# Substitutions in a minibinder against a KaiB domain-containing protein

The target is a KaiB domain-containing protein from Gammaproteobacteria.

Target sequence: MNSALADDTHPHDPALILFVTGEAPRSRRAHLNLTAALEASGIGDVQPREIDLLVEPQEAIDFGIFATPALMHIDASGTRRVLYGDLSDEHSLRDFLSAL

Starting binder sequence: SFNPKGGKFGKKISAIAIPLIVKGKKRLLILLLSEDGKNEPVVIDENKKKLKLSKKEKKFYKKIGEEYLKELEKENQ

Modelled complex:
Amino acid sequence: MNSALADDTHPHDPALILFVTGEAPRSRRAHLNLTAALEASGIGDVQPREIDLLVEPQEAIDFGIFATPALMHIDASGTRRVLYGDLSDEHSLRDFLSAL
Amino acid sequence: SFNPKGGKFGKKISAIAIPLIVKGKKRLLILLLSEDGKNEPVVIDENKKKLKLSKKEKKFYKKIGEEYLKELEKENQ
Repeated sequence: MNSALADDTHPHDPALILFVTGEAPRSRRAHLNLTAALEASGIGDVQPREIDLLVEPQEAIDFGIFATPALMHIDASGTRRVLYGDLSDEHSLRDFLSAL
Repeated sequence: SFNPKGGKFGKKISAIAIPLIVKGKKRLLILLLSEDGKNEPVVIDENKKKLKLSKKEKKFYKKIGEEYLKELEKENQ
């Protein structure tokens, strides 16, 4: 494999990341709501990454997340969007997911 | 002016994280939020280990975390 010829800029795979706090009720709710919204949007095979603030606190901080639950999308250009809370507002979550 | 943080932010979330320096050491304060306002501090040290907090230390960190939450809520009114 010749890595010296690879360019320094790669398209990044989109990332969908749910930041949670252990078994907090709002975190469980966010997980359930996200799963339901992905199914309803026809993209139920998307598997969000999950980062638990109590298990991987530095990872969450490195992503710039200082409050949970939070849903983050990172597109191929590296642009980030965040939706905070238990994702119970179906319109906001559907709108968020429509831009994937 | 309007955003999801406008006075409702603490009701939407279950934790905030606050990087601190205490006596020259880096700490990460995680304030676990509850609906009744009896918030619980968790503190992670420089070695990514959870500290065991005395009752006095819990009060100290809880006050710090709650003051930070008040500032966040004011900024998002």

All structures and binding outcomes described here are computational predictions, not measurements.

## The first strand and its preceding loop

The first candidate carries p.Ala15Gln. In the binder's first strand, Ala15 rests against target Thr21 and shares a backbone hydrogen bond with target Thr68. The calculation strongly disfavors the substitution, so the starting design remains the template, the best design so far. No reliable bound arrangement emerges, perhaps because the paired backbones leave too little room for glutamine.

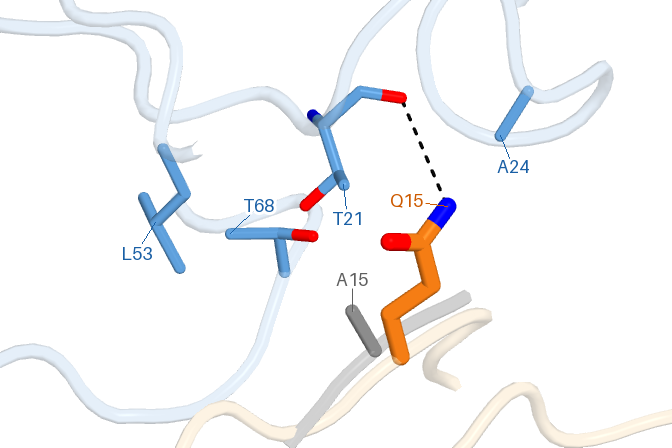
The p.Ala15Gln site, with the old side chain gray, the new one orange, and target Thr21, Ala24, Leu53 and Thr68 blue. These views use one predicted model apiece and draw its polar contacts as dashes; only those that persist from model to model count as bonds in the text.

Further along the strand, p.Ala17Phe replaces an alanine that touches target Leu53 and Phe66 and pairs with the latter's backbone. This candidate is more likely to bind, by the model, and becomes the template. The ring keeps those contacts and also reaches target Ala60, Ala67 and Thr68, probably filling a largely nonpolar space that alanine leaves open. Nearby, binder Leu72 takes over from Pro19 against target Phe66.

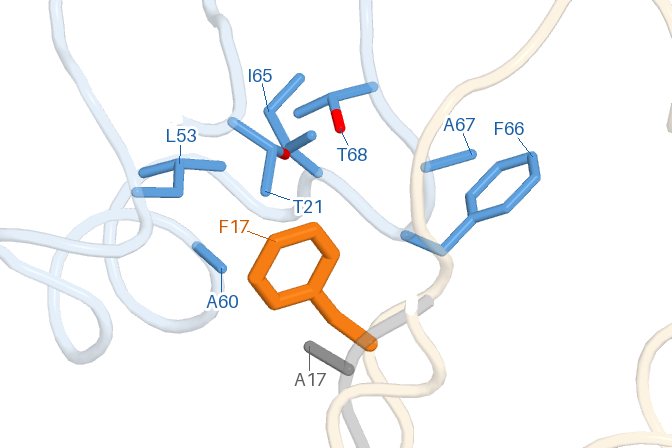
Substitution p.Ala17Phe among target Leu53, Ala60, Phe66, Ala67 and Thr68.

Two loop residues change in p.Ser14Thr + p.Leu33Phe. Ser14 hydrogen-bonds to target Ser27 and Thr68, while Leu33 only grazes target Arg26. The pair is predicted to diminish binding greatly and is dropped. Thr14 still bonds to target Thr68 but loses Ser27 and lies against Ala24, Arg26 and Pro69; binder Phe33 stays peripheral. Threonine's extra methyl group may crowd the site, although neither substitution is tested alone.

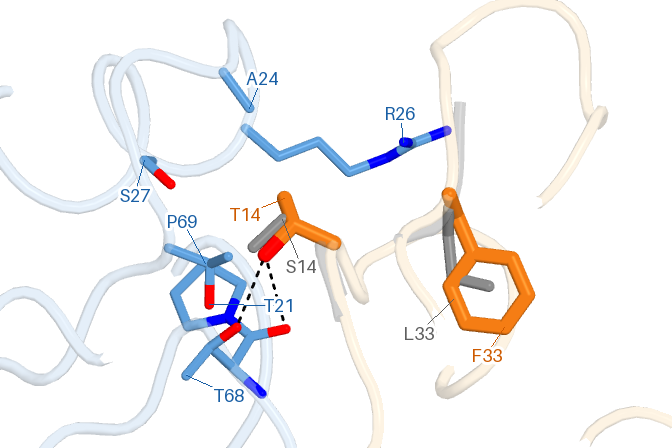
Substitutions p.Ser14Thr + p.Leu33Phe with target Ala24, Arg26, Ser27, Thr68 and Pro69.

With p.Phe9Tyr, a hydroxyl is added to a loop ring that leans on target Tyr84. The change is expected to hurt, and the template keeps phenylalanine. Tyr9 leaves that partner and merely brushes target Leu83, and the bond from binder Gly10 to target Arg26 disappears. A polar tip may be hard to accommodate where the ring originally sits.

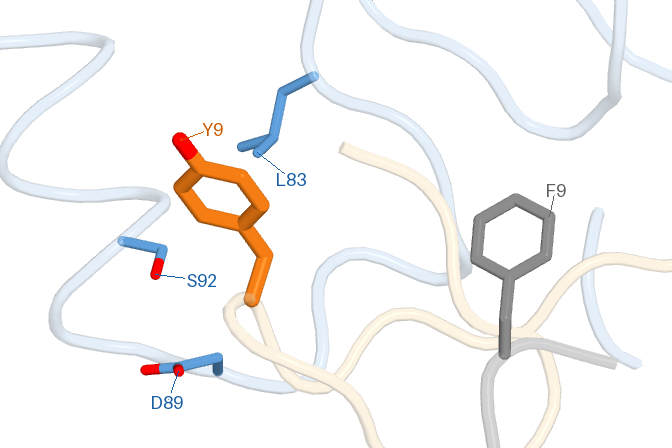
Substitution p.Phe9Tyr, with the old binder overlaid on the new pose, near target Leu83, Asp89 and Ser92.

Candidate p.Phe17Gln exchanges the ring lying against target Leu53, Ala60 and Phe66 through Thr68 for an amide. By the model it is far less likely to bind, and Phe17 stays. Glutamine touches target Leu53, Ile61 and Phe66 and hydrogen-bonds to the backbones of Pro57 and Ile65, but gives up Ala60, Ala67 and Thr68. The new bonds apparently cannot repay the lost packing and the cost of removing water from an amide.

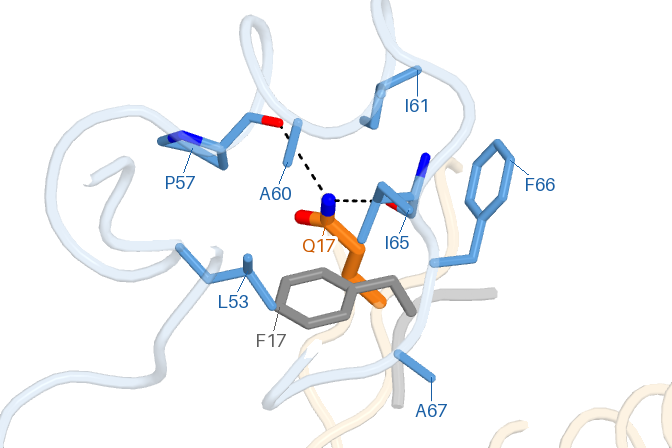
Substitution p.Phe17Gln beside target Leu53, Pro57, Ile61, Ile65 and Phe66.

In p.Ala15Asp + p.Val22Pro, the alanine next to target Thr21 and Thr68 changes along with a first-strand valine that has no lasting target contact. A large loss of binding is predicted, and neither change is kept. The model cannot place this binder with confidence. A charge buried at position 15 could be responsible, as could proline disrupting the strand.

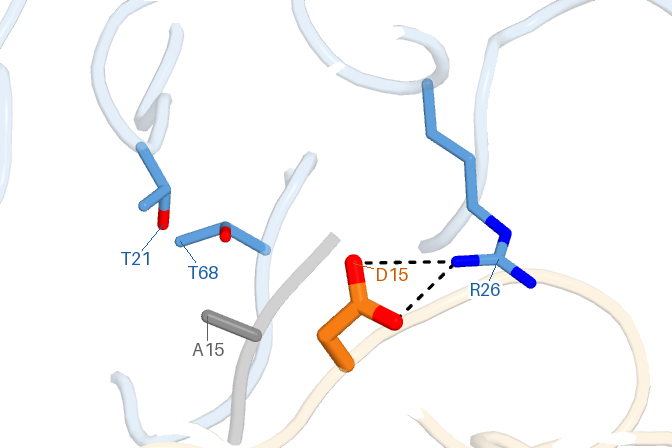
The p.Ala15Asp site with target Thr21, Arg26 and Thr68.

The combination p.Gly10Ser + p.Phe17Ile alters a loop glycine whose backbone bonds to target Arg26, together with the ring beside target Leu53 and Phe66. Predicted binding is essentially unchanged, so the template stands. Ser10 has no stable partner, while Ile17 retains the backbone pairing and target Leu53, Phe66 and Ala67, losing Ala60 and Thr68. Isoleucine may be adequate here, or serine may offset its cost.

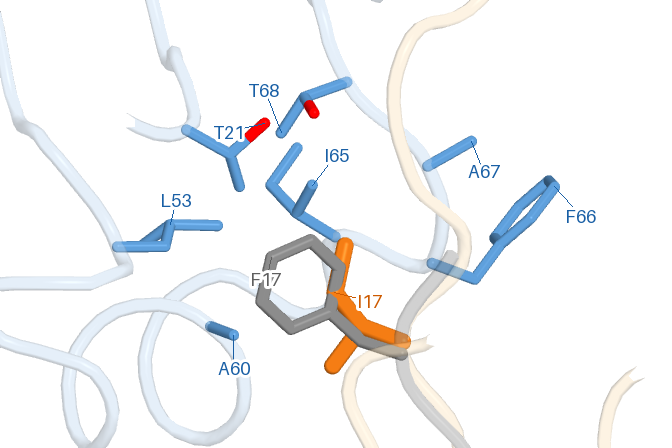
The p.Phe17Ile site amid target Leu53, Ala60, Phe66, Ala67 and Thr68.

Candidate p.Phe17Leu + p.Ile44Leu replaces the same ring and a third-strand isoleucine that meets target Pro57. It is disfavored by the calculation and set aside. Leu17 no longer reaches target Ala60 or Thr68; Leu44 still meets target Pro57, but binder Leu28 loses that contact. Less complete filling around position 17 is a plausible cause, though the two effects cannot be separated.

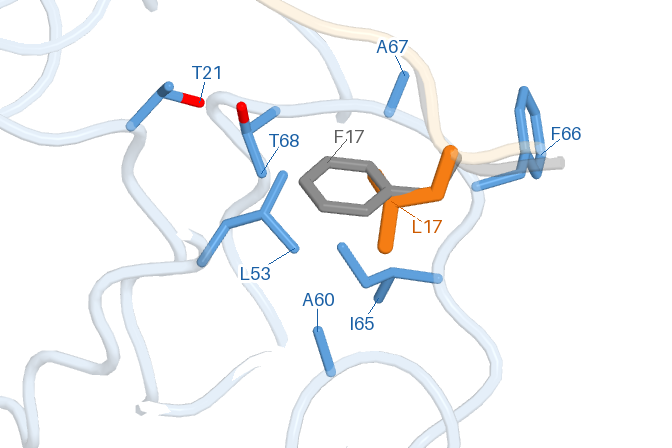
The p.Phe17Leu site with target Leu53, Ala60, Phe66 and Thr68.

## Residues facing target Arg26, Ala67 and Thr68

Both loop residues replaced in p.Lys11Arg + p.Ile13Leu bond to target Arg26 through their backbones, and Ile13 also touches target Ala67 and Thr68. The pair is predicted to boost binding and enters the template. Both backbone bonds persist, Leu13 keeps target Ala67 but not Thr68, and binder Ala15 gains a further backbone hydrogen bond to target Thr68. The loop may let the strand settle more closely, but neither substitution can be credited individually.

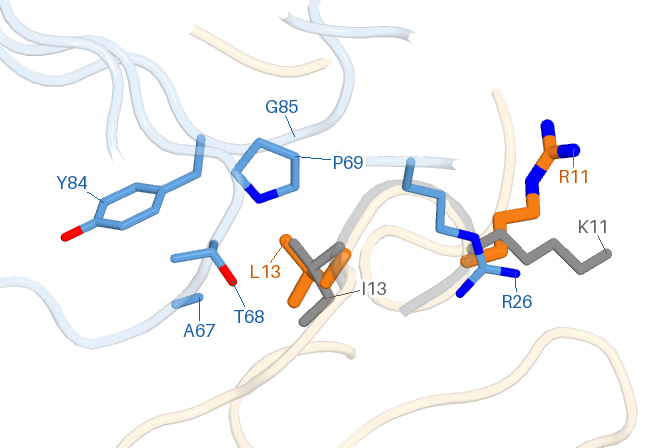
Substitutions p.Lys11Arg + p.Ile13Leu near target Arg26, Ala67, Thr68 and Tyr84.

Next, p.Ile16Val shortens a strand residue in glancing contact with target Phe66 and Ala67. The calculation is indifferent to it, and the template retains Ile16. Valine makes the same faint contacts, suggesting that the missing methyl group contributes little to the interface.

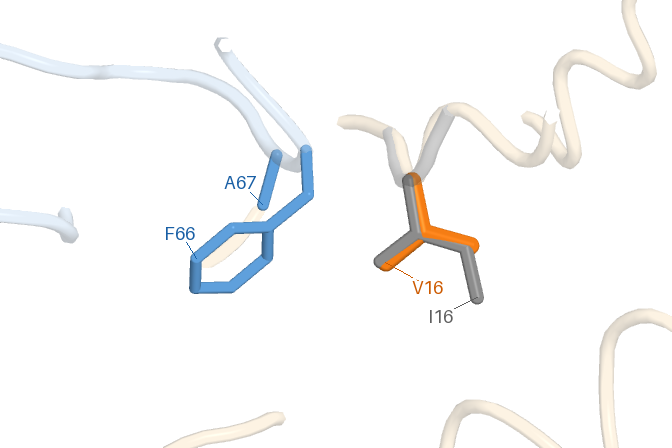
Substitution p.Ile16Val beside target Phe66 and Ala67.

Candidate p.Ala15Ile + p.Ile16Leu changes that lightly engaged isoleucine and the alanine against target Thr21 and Thr68. It is expected to hurt severely and goes no further. No dependable complex is obtained, so new contacts cannot be assigned. Crowding at position 15 would fit the earlier candidates, although Leu16 may contribute.

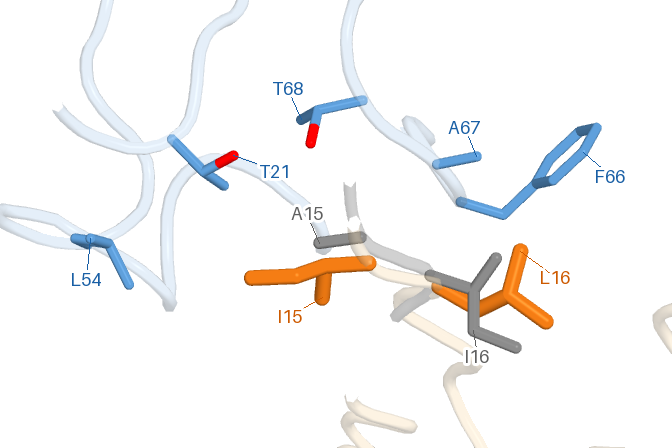
Substitutions p.Ala15Ile + p.Ile16Leu with target Thr21, Leu54, Phe66, Ala67 and Thr68.

The single substitution p.Ala15Leu places a larger nonpolar group at the same contact with target Thr21 and Thr68. Binding becomes much less likely, by the model, and alanine is retained. Again the binder finds no convincing placement. Since leucine and glutamine fare alike, size rather than polarity is the probable obstacle.

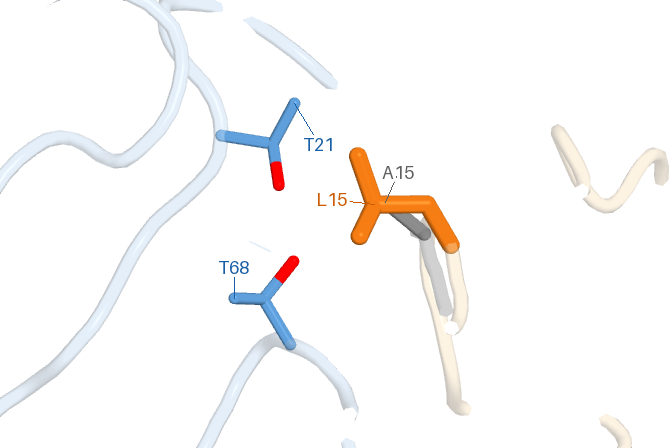
Substitution p.Ala15Leu next to target Thr21 and Thr68.

In p.Gly10Thr + p.Ile16Val, both original residues are marginal: Gly10 now only skims target Arg26, and Ile16 skims target Phe66 and Ala67. The calculation favors this candidate, which becomes the template. Thr10 has no persistent target contact and Val16 remains marginal, so the contacts do not explain the gain. Because p.Ile16Val alone is neutral, threonine seems to matter, by itself or with valine, possibly by restricting the loop's flexibility.

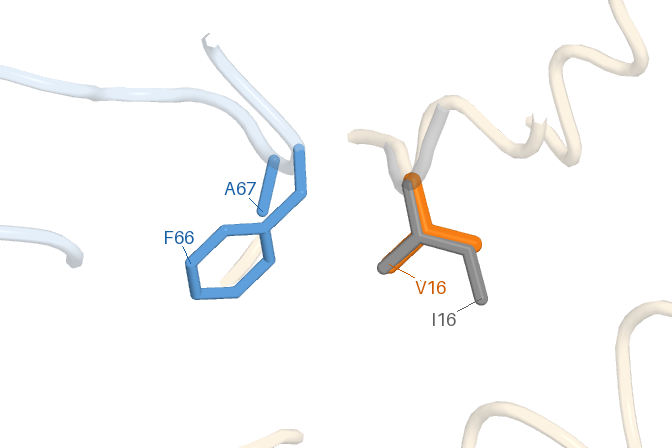
The p.Ile16Val site with target Phe66 and Ala67.

## The interface rim and the paired strand

On the binder's helix, p.Tyr68Asn removes a ring that lightly touches target Phe66. The candidate is about as likely to bind as the template, by the model, and is not adopted. Asn68 makes no consistent contact, and a salt bridge between binder Glu35 and target Arg29 is lost, which suggests that neither interaction is essential.

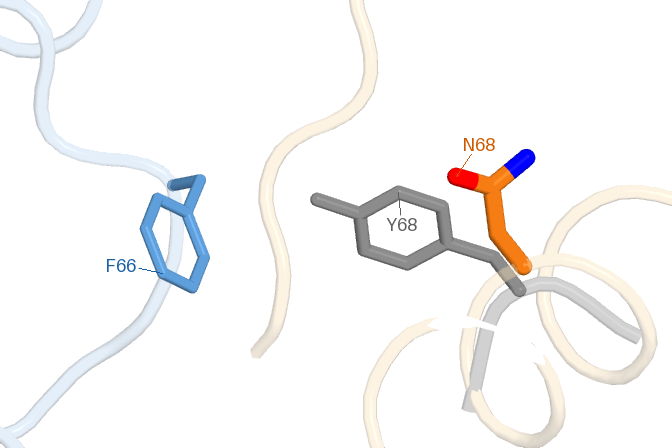
Binder substitution p.Tyr68Asn near target Phe66.

Candidate p.Ala15His + p.Ser34Trp introduces rings at the alanine facing target Thr21 and Thr68 and at a loop serine that grazes target Arg26. It is predicted to diminish binding sharply, leaving the template unchanged. The bound arrangement is unresolved. Histidine probably exceeds the space at position 15, though an effect of tryptophan cannot be excluded.

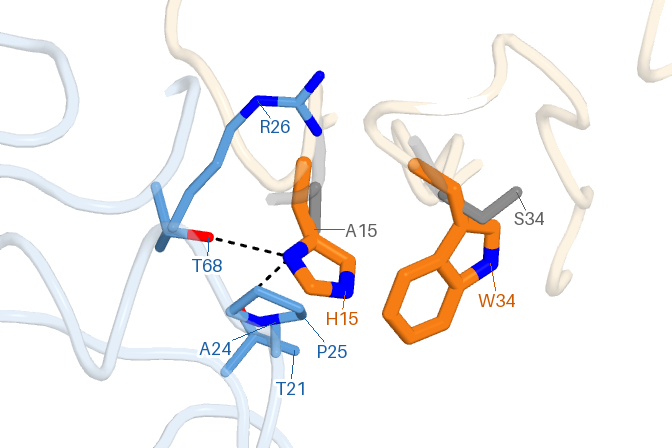
Substitutions p.Ala15His + p.Ser34Trp with target Thr21, Pro25, Arg26 and Thr68.

The pair p.Pro4Val + p.Phe17Ile replaces a loop proline without a regular target partner and the ring contacting target Leu53, Ala60 and Phe66 through Thr68. It is expected to hurt and is not carried forward. Val4 remains unengaged, and Ile17 keeps only its packing and backbone bond with target Phe66. Reduced packing may explain the result, but isoleucine is tolerated in the earlier pairing with p.Gly10Ser, so the surrounding sequence or the loss of proline probably matters too.

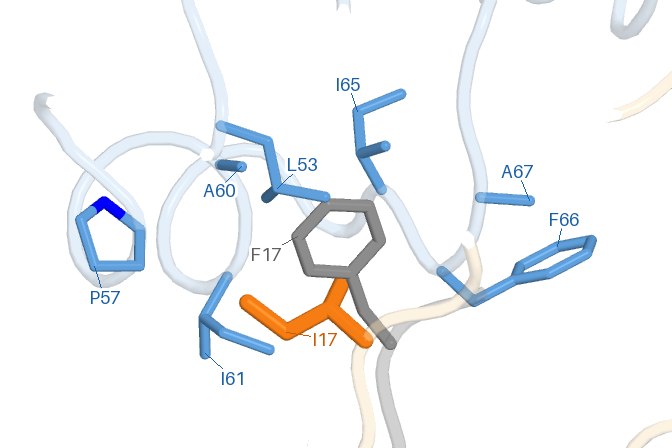
The p.Phe17Ile site among target Leu53, Ala60, Ile61, Phe66 and Ala67.

## The interface as a whole

The best design carries p.Gly10Thr + p.Lys11Arg + p.Ile13Leu + p.Ile16Val + p.Ala17Phe. By the model, it is far more likely to bind than the starting design, and its interface is predicted with confidence.

Final binder sequence: SFNPKGGKFTRKLSAVFIPLIVKGKKRLLILLLSEDGKNEPVVIDENKKKLKLSKKEKKFYKKIGEEYLKELEKENQ

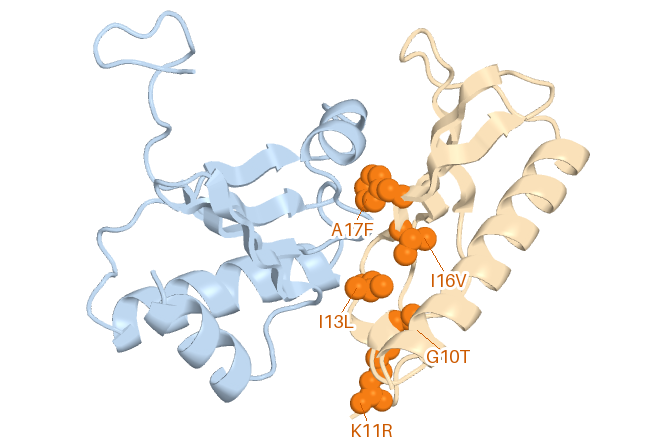
The final complex, with the target pale blue, the binder pale orange, and side chains that differ from the start as orange spheres.

The predictions favor a binder whose residues 14, 15 and 17 pair, backbone to backbone, with target Thr68 and Phe66. Position 15 is best left as alanine against target Thr21. Position 17 suits a large nonpolar side chain, with phenylalanine reaching target Leu53, Ala60 and Phe66 through Thr68. In the preceding loop, the favored residues are Phe9 against target Tyr84, a small hydrogen-bonding Ser14, and Arg11 with Leu13, whose backbones engage target Arg26. Thr10 is favored alongside Val16, for uncertain reasons. Nonpolar binder residues 28, 30, 32, 44 and 72 cover target Leu54, Pro57 and Phe66, although their individual importance is untested.

The calculations argue most strongly against anything larger than alanine at position 15 and against glutamine at position 17, despite its added hydrogen bonds. They also disfavor tyrosine at position 9 and Thr14 combined with Phe33, and no candidate with leucine or isoleucine at position 17 improves on phenylalanine.